The target was the ribosomal silencing factor RsfS from Pseudomonadota.

Target sequence: MTSEQLKDFVVKLLDEKKATNIHVIDVRGKSALTDFMVIASGTSSRQVSSLAEILQTSLHKEKIRALSLEGRSEGEWVLMDLNDVIVHLFKPEIRDHYNLETLWAEGEKSISAQRGLPSTLTP

Starting binder sequence: SLREEYERALRMVRELKEETENEIERLMLSGIERMILRKLESGKFSEDFFAGLMAFIRIIRRAMQ

Folding the sequences together gives this model.
Amino acid sequence: MTSEQLKDFVVKLLDEKKATNIHVIDVRGKSALTDFMVIASGTSSRQVSSLAEILQTSLHKEKIRALSLEGRSEGEWVLMDLNDVIVHLFKPEIRDHYNLETLWAEGEKSISAQRGLPSTLTP
Amino acid sequence: SLREEYERALRMVRELKEETENEIERLMLSGIERMILRKLESGKFSEDFFAGLMAFIRIIRRAMQ
Repeated sequence: MTSEQLKDFVVKLLDEKKATNIHVIDVRGKSALTDFMVIASGTSSRQVSSLAEILQTSLHKEKIRALSLEGRSEGEWVLMDLNDVIVHLFKPEIRDHYNLETLWAEGEKSISAQRGLPSTLTP
Repeated sequence: SLREEYERALRMVRELKEETENEIERLMLSGIERMILRKLESGKFSEDFFAGLMAFIRIIRRAMQ
């Protein structure tokens, strides 16, 4: 499975299992950190923990084991390291509290070089 | 104490920010720094959250090698 296929698999599964506000950051060719970061929200700590378990189980069927999986116990912020893809799952209030999307959106602008902004301000 | 562990992680992050020459790594470290600072400000520490911070730091260190 390529890194792009792995990213797509993760996003599709999160969407099917009703994760919200799924955001993908493409870092290919810009850092050895990873190829993609996937950020998503669960509706509660329980759903965040459940999403993490579902991801791990489904990826295991594809012969993919996470290098690490942290935060599942409390379900406030789960970090899953798949090497080529880093997955972040947050409770909504925790995600807003840290304001990481604004910080990383500013960095994404610098990282991706100058680009025309998509018309993402429309509903 | 857990506060002391968060404070040590903050110093570690700040040192890594000075060491890295990669803008993406520096931005990720700035996010980790923000998360640590907000936990220190609120005093709402958890071991589970700390484990996530350390895992993220480890990922960034791996990239820096």

All structures and outcomes described here were computed, not measured.

## Design 1: positions 31 and 46

Variant p.Gly31Val with p.Ser46Lys, scored against the target, gave a large predicted loss in affinity. In the parent sequence, Gly31 had grazed target Leu100, Leu103 and Trp104, and Ser46 had hydrogen-bonded to target Glu74. The variant could not be placed reliably, leaving the cause unclear.

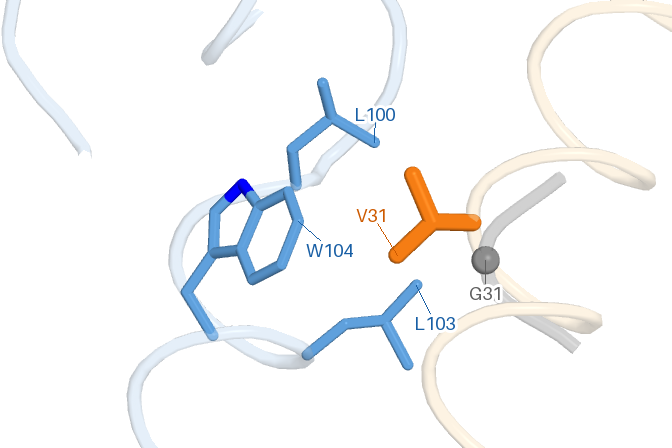
The binder's p.Gly31Val near target Leu100, Leu103 and Trp104, with the old side chain gray, the new one orange and target residues blue. In every panel, a dashed line is a polar contact in that particular model; the discussion ignores those that don't recur across predictions.

## Design 2: positions 56 and 60

Once p.Phe56Leu and p.Ile60Gly were introduced, the binder was predicted to bind more weakly. Leu56 kept phenylalanine's contacts with target Trp77, Leu79 and His88 but missed Trp104. Gly60 hardly reached target Leu33, against which isoleucine had rested. Reduced hydrophobic burial at either position could explain the loss.

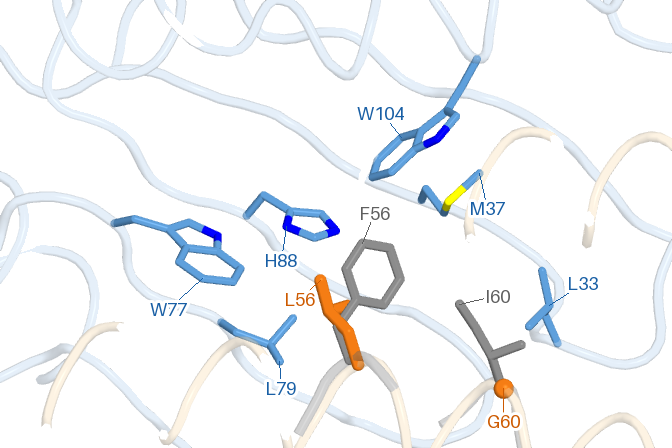
p.Phe56Leu and p.Ile60Gly with target Leu33, Trp77, Leu79, His88 and Trp104.

## Design 3: position 34

Our calculations indicated that p.Arg34Tyr favored complex formation. Arginine had lain against target Tyr98 and Leu103 and hydrogen-bonded to the Asn99 backbone. Tyrosine kept Tyr98 and reached target Leu117 and Pro118, while binder Glu25 and Arg38 gained hydrogen bonds to target Ser31 and His97, respectively. An aromatic ring probably suited these largely nonpolar neighbors better than a charge. This design became the parent sequence.

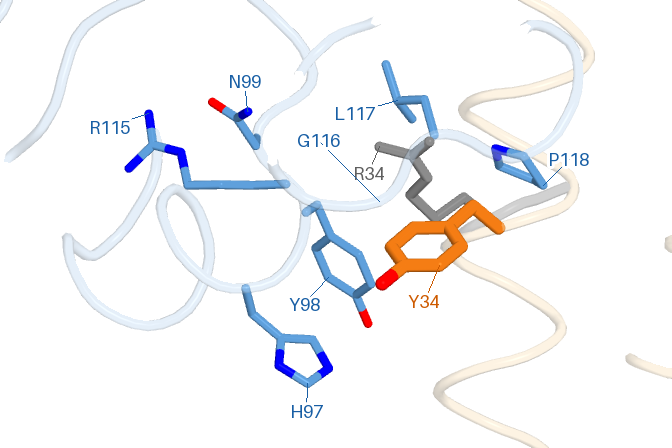
p.Arg34Tyr with target His97, Tyr98, Asn99, Leu117 and Pro118.

## Design 4: positions 34 and 59

Variant p.Tyr34Arg with p.Ile59Val showed a large drop in computed affinity. Arginine bonded to the target backbone at Tyr98 and Asn99, but the Leu117 and Pro118 contacts vanished, as did the hydrogen bonds from binder Glu25 and Arg38. Val59, like isoleucine, met target Leu33, Asp81 and Ile86. The drop exceeded tyrosine's earlier gain, suggesting that the shorter valine also contributed.

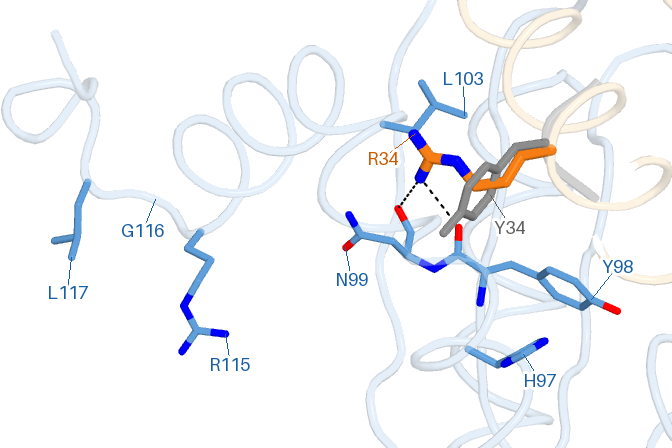
p.Tyr34Arg with target His97, Tyr98, Asn99 and Leu117.

## Design 5: positions 51 and 59

With p.Ala51Lys and p.Ile59Val, the modelled binder became much weaker. Lys51 only brushed target Glu70, as alanine had, forming no salt bridge. Val59 again kept isoleucine's partners. The contacts explained little, though a second loss involving valine hinted that it filled the site less well.

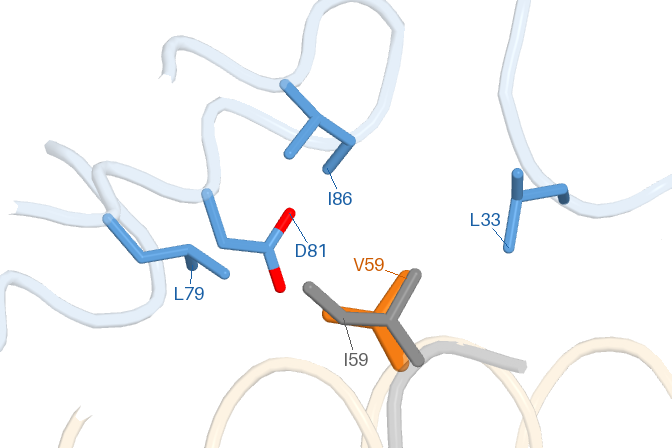
p.Ile59Val with target Leu33, Leu79, Asp81 and Ile86.

## Design 6: position 56

Our calculations indicated that p.Phe56Val strongly disfavored complex formation. Phenylalanine had spanned target Trp77, Leu79, His88 and Trp104; valine reached only Trp77, and the binder shifted on the target. Since the leucine-containing design had fared less badly, this site on the target's sheet appeared to need bulk and reach.

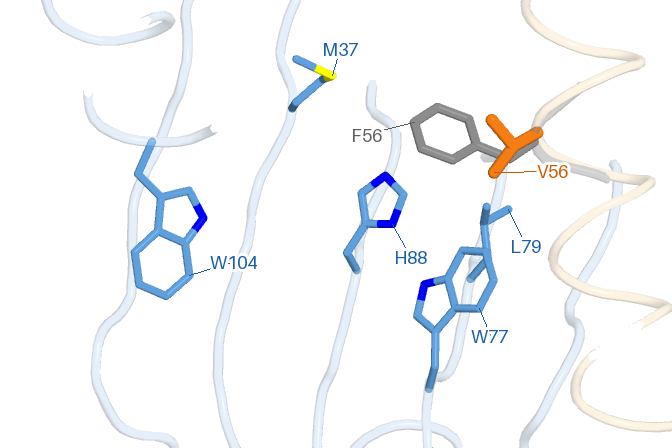
p.Phe56Val with target Trp77, Leu79, His88 and Trp104.

## Design 7: positions 46 and 49

Variant p.Ser46Asp with p.Phe49Glu suffered a large predicted loss in affinity. No dependable binding arrangement emerged. Ser46 had hydrogen-bonded to target Glu74, which aspartate might repel. Phe49 had nestled against target Trp77 and Tyr98, where glutamate would be costly to shield from water.

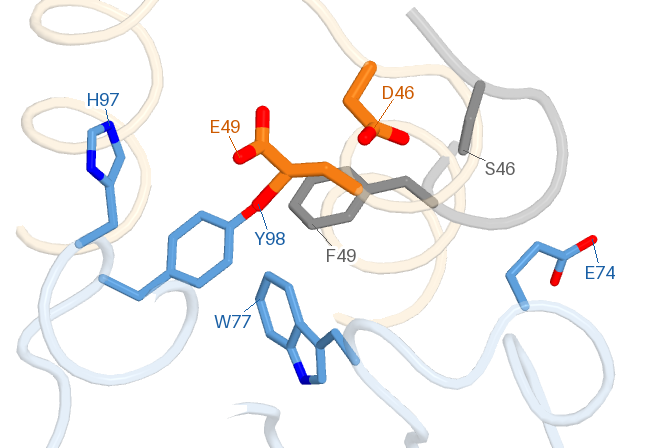
p.Phe49Glu and p.Ser46Asp with target Glu74, Trp77, His97 and Tyr98.

## Design 8: positions 24 and 62

Once p.Ile24Arg and p.Arg62Phe were introduced, the binder was expected to be far weaker. Its position on the target became uncertain. Ile24 had touched target Ser31, and arginine there might crowd the loop or repel target Lys30. Phenylalanine could not reproduce Arg62's salt bridge with target Asp81.

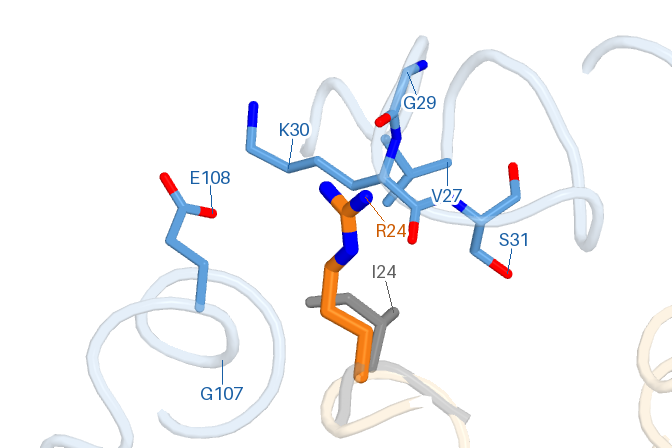
p.Ile24Arg near target Lys30, Ser31 and Gly107, with the variant laid onto the parent's pose.

## Design 9: position 35

Our calculations indicated that p.Met35Arg strongly disfavored complex formation. Methionine had fitted among target Trp77, Tyr98 and Leu100, whereas the variant found no convincing placement. Arginine is also long and flexible, but its charge was probably unwelcome in this hydrophobic cluster.

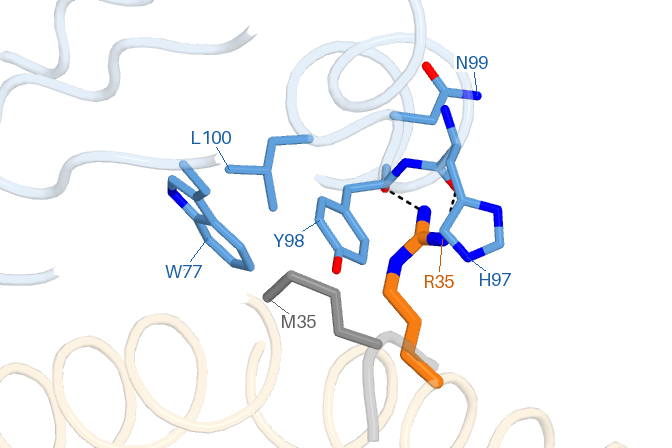
p.Met35Arg with target Trp77, Tyr98 and Leu100.

## Design 10: positions 23 and 53

Variant p.Glu23Arg with p.Leu53Asn gave a steep fall in predicted affinity. The modelled complex was too uncertain to supply new contacts. Glu23 had only skimmed target Gly107, while Leu53 had leaned on target Trp77. Polar asparagine may have covered that ring poorly, though the charge reversal could also have mattered.

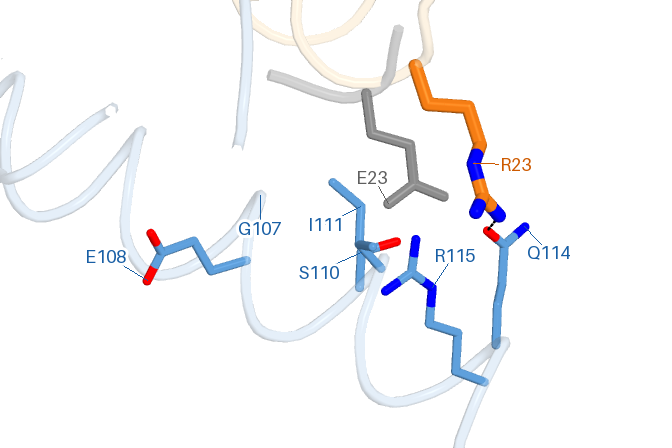
p.Glu23Arg near target Gly107, Ile111, Gln114 and Arg115.

## Design 11: positions 23 and 55

After p.Glu23Arg and p.Ala55Ser, the binder became much weaker in the prediction. Position 23 traded a marginal contact with target Gly107 for one with Gln114. Ser55, like alanine, scarcely met target Ser68, Glu70 and Leu79. Binder Tyr34 lost target Pro118 and binder Arg38 lost target Tyr98, but the contacts did not reveal why.

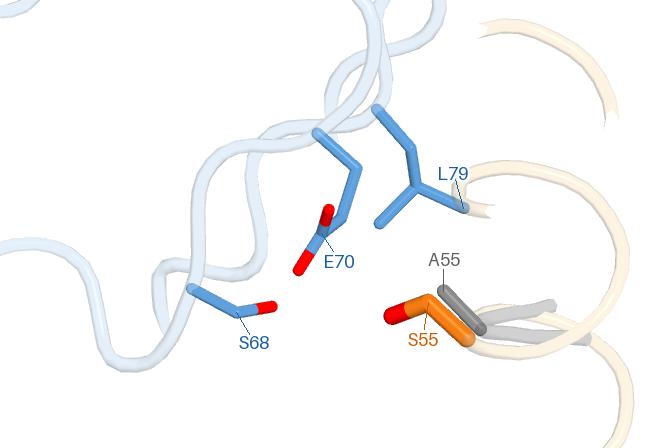
p.Ala55Ser with target Ser68, Glu70 and Leu79.

## Design 12: positions 24 and 38

Our calculations indicated that p.Ile24Val with p.Arg38His favored complex formation. Val24 retained isoleucine's contact with target Ser31 and added Gly107. His38 kept arginine's packing against target His97 and Tyr98 and hydrogen-bonded to both, rather than to His97 alone. The compact side chains may have fitted more closely, although neither was tested separately. This design became the parent sequence.

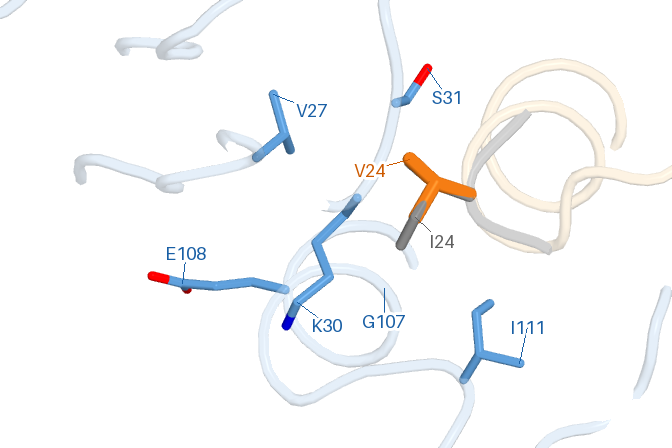
p.Ile24Val with target Lys30, Ser31, Gly107 and Ile111.

## Design 13: positions 28 and 63

Variant p.Met28Leu with p.Ala63Asp brought a large computed loss in affinity. Leu28 preserved methionine's contacts with target Leu33, Met37 and Trp104. Asp63 stayed against target Ala32 and Leu33, adding a hydrogen bond to the Leu33 backbone. A charge beside these nonpolar residues may have cost more than the bond repaid, or branched leucine may have fitted less well.

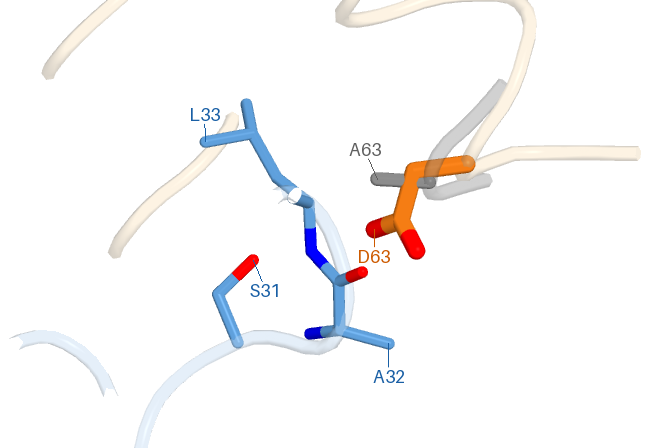
p.Ala63Asp with target Ser31, Ala32 and Leu33.

## Design 14: positions 23 and 35

Once p.Glu23Met and p.Met35Val were introduced, the binder was predicted to be far weaker. Neither residue at position 23 contacted the target consistently. Val35 kept target Tyr98 but lost methionine's contacts with Trp77 and Leu100. Together with the arginine result, this suggested that position 35 needed length as well as hydrophobicity.

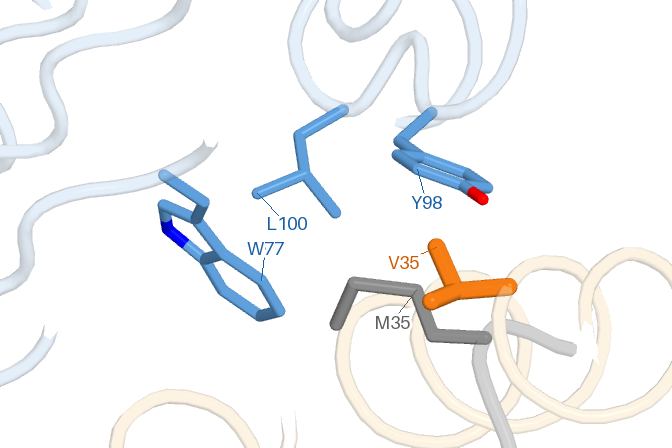
p.Met35Val with target Trp77, Tyr98 and Leu100.

## Design 15: positions 49 and 63

Our calculations indicated that p.Phe49Ile with p.Ala63His strongly disfavored complex formation. No trustworthy binding mode was found. Isoleucine lacked the flat ring that Phe49 had set against target Trp77 and Tyr98, and histidine may have been too large for alanine's place beside target Ala32 and Leu33.

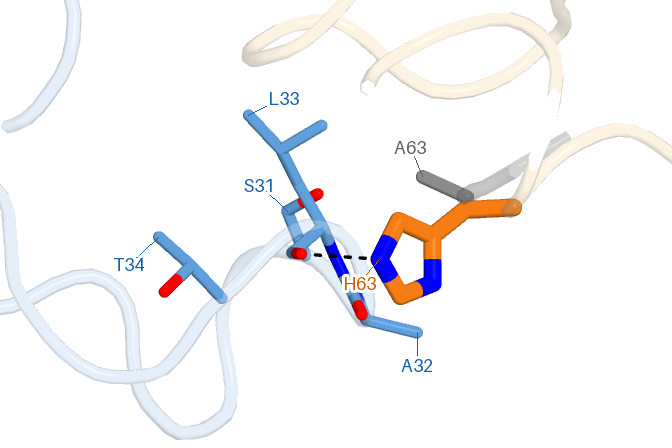
p.Ala63His with target Ser31, Ala32, Leu33 and Thr34.

## Design 16: positions 31 and 52

Variant p.Gly31Trp with p.Gly52Ala yielded a predicted gain in affinity. Both glycines had made only glancing contacts. Trp31 lodged among target Trp77, Phe90, Tyr98, Leu100 and Leu103 and hydrogen-bonded to the Tyr98 backbone, while Ala52 settled against target Glu70 and Trp77. Binder Met35 gave up target Leu100, and binder Phe56 gave up target Trp104.

Tryptophan plausibly filled a hydrophobic hollow in a way the earlier valine could not, and alanine may have steadied its helix. Their separate contributions remained unknown. This design became the parent sequence.

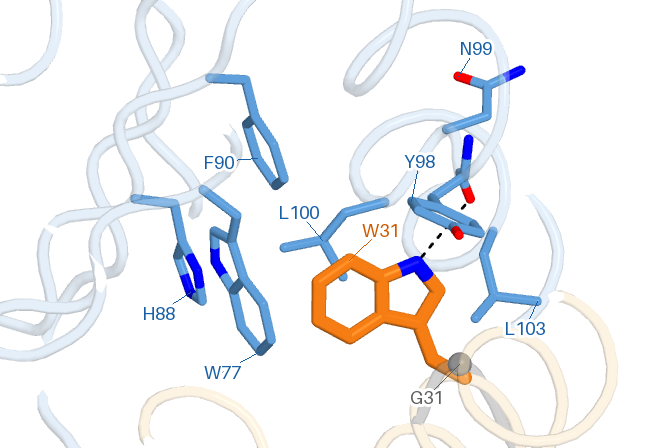
p.Gly31Trp with target Trp77, Phe90, Tyr98, Leu100 and Leu103.

## Design 17: positions 59 and 60

With p.Ile59Arg and p.Ile60Phe, the modelled binder became much weaker. Arg59 kept isoleucine's neighbors, adding a salt bridge to target Asp81 and hydrogen bonds to target Asn83 and the Leu33 backbone. Phe60 still touched target Leu33. The polar bonds may not have offset burying a charge, or the added bulk may have disturbed the fit: binder Val24, Met28 and Ala55 all lost contacts.

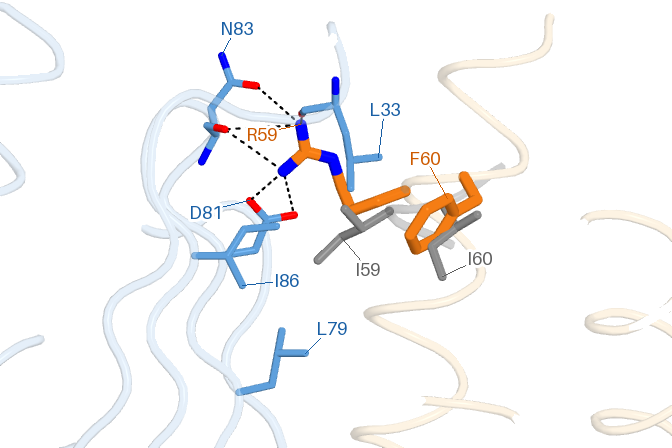
p.Ile59Arg and p.Ile60Phe with target Leu33, Asp81, Asn83 and Ile86.

## Design 18: positions 53 and 55

Our calculations indicated that p.Leu53Tyr with p.Ala55Tyr strongly disfavored complex formation. Tyr53 met target Trp77, as leucine had. Position 55 left target Glu70 for Ser68, Leu79 and Asp81, hydrogen-bonding to the last. Binder Ala51 and Ala52 also lost target Glu70, suggesting that the larger rings pushed this helix away.

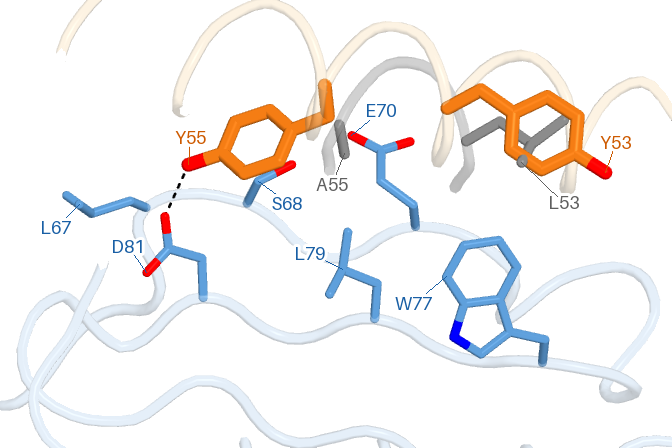
p.Ala55Tyr and p.Leu53Tyr with target Ser68, Glu70, Trp77, Leu79 and Asp81.

## What the predictions favored

Design 16 was best overall, carrying p.Ile24Val, p.Gly31Trp, p.Arg34Tyr, p.Arg38His and p.Gly52Ala. Its interface was confidently modelled, and its predicted binding far surpassed that of the starting binder.

Final binder sequence: SLREEYERALRMVRELKEETENEVERLMLSWIEYMILHKLESGKFSEDFFAALMAFIRIIRRAMQ

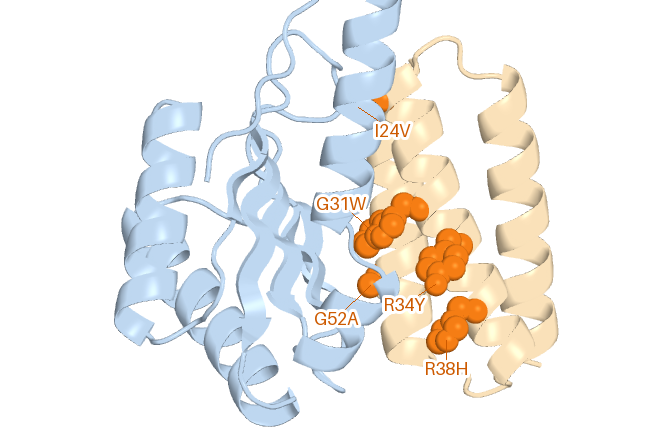
The final complex, with the target pale blue, the binder pale orange and side chains differing from the start as orange spheres.

The predictions favored large hydrophobic side chains on the binder's second and third helices, covering target Trp77, Tyr98 and their neighbors: tryptophan at 31, methionine at 35 and phenylalanine at 49 and 56. Tyrosine at 34 and histidine at 38 complemented target Tyr98, while isoleucines at 59 and 60 covered target Leu33. Small residues appeared to suit close approaches, with valine at 24 and alanine at 51, 52, 55 and 63. At the rim, binder Lys39, Ser46 and Arg62 paired with target Glu76, Glu74 and Asp81, respectively.

Much of this evidence came from paired replacements, but the predictions argued against shortening the hydrophobic anchors, placing charges among nonpolar residues or enlarging the close-fitting alanines, even when doing so added a hydrogen bond or salt bridge.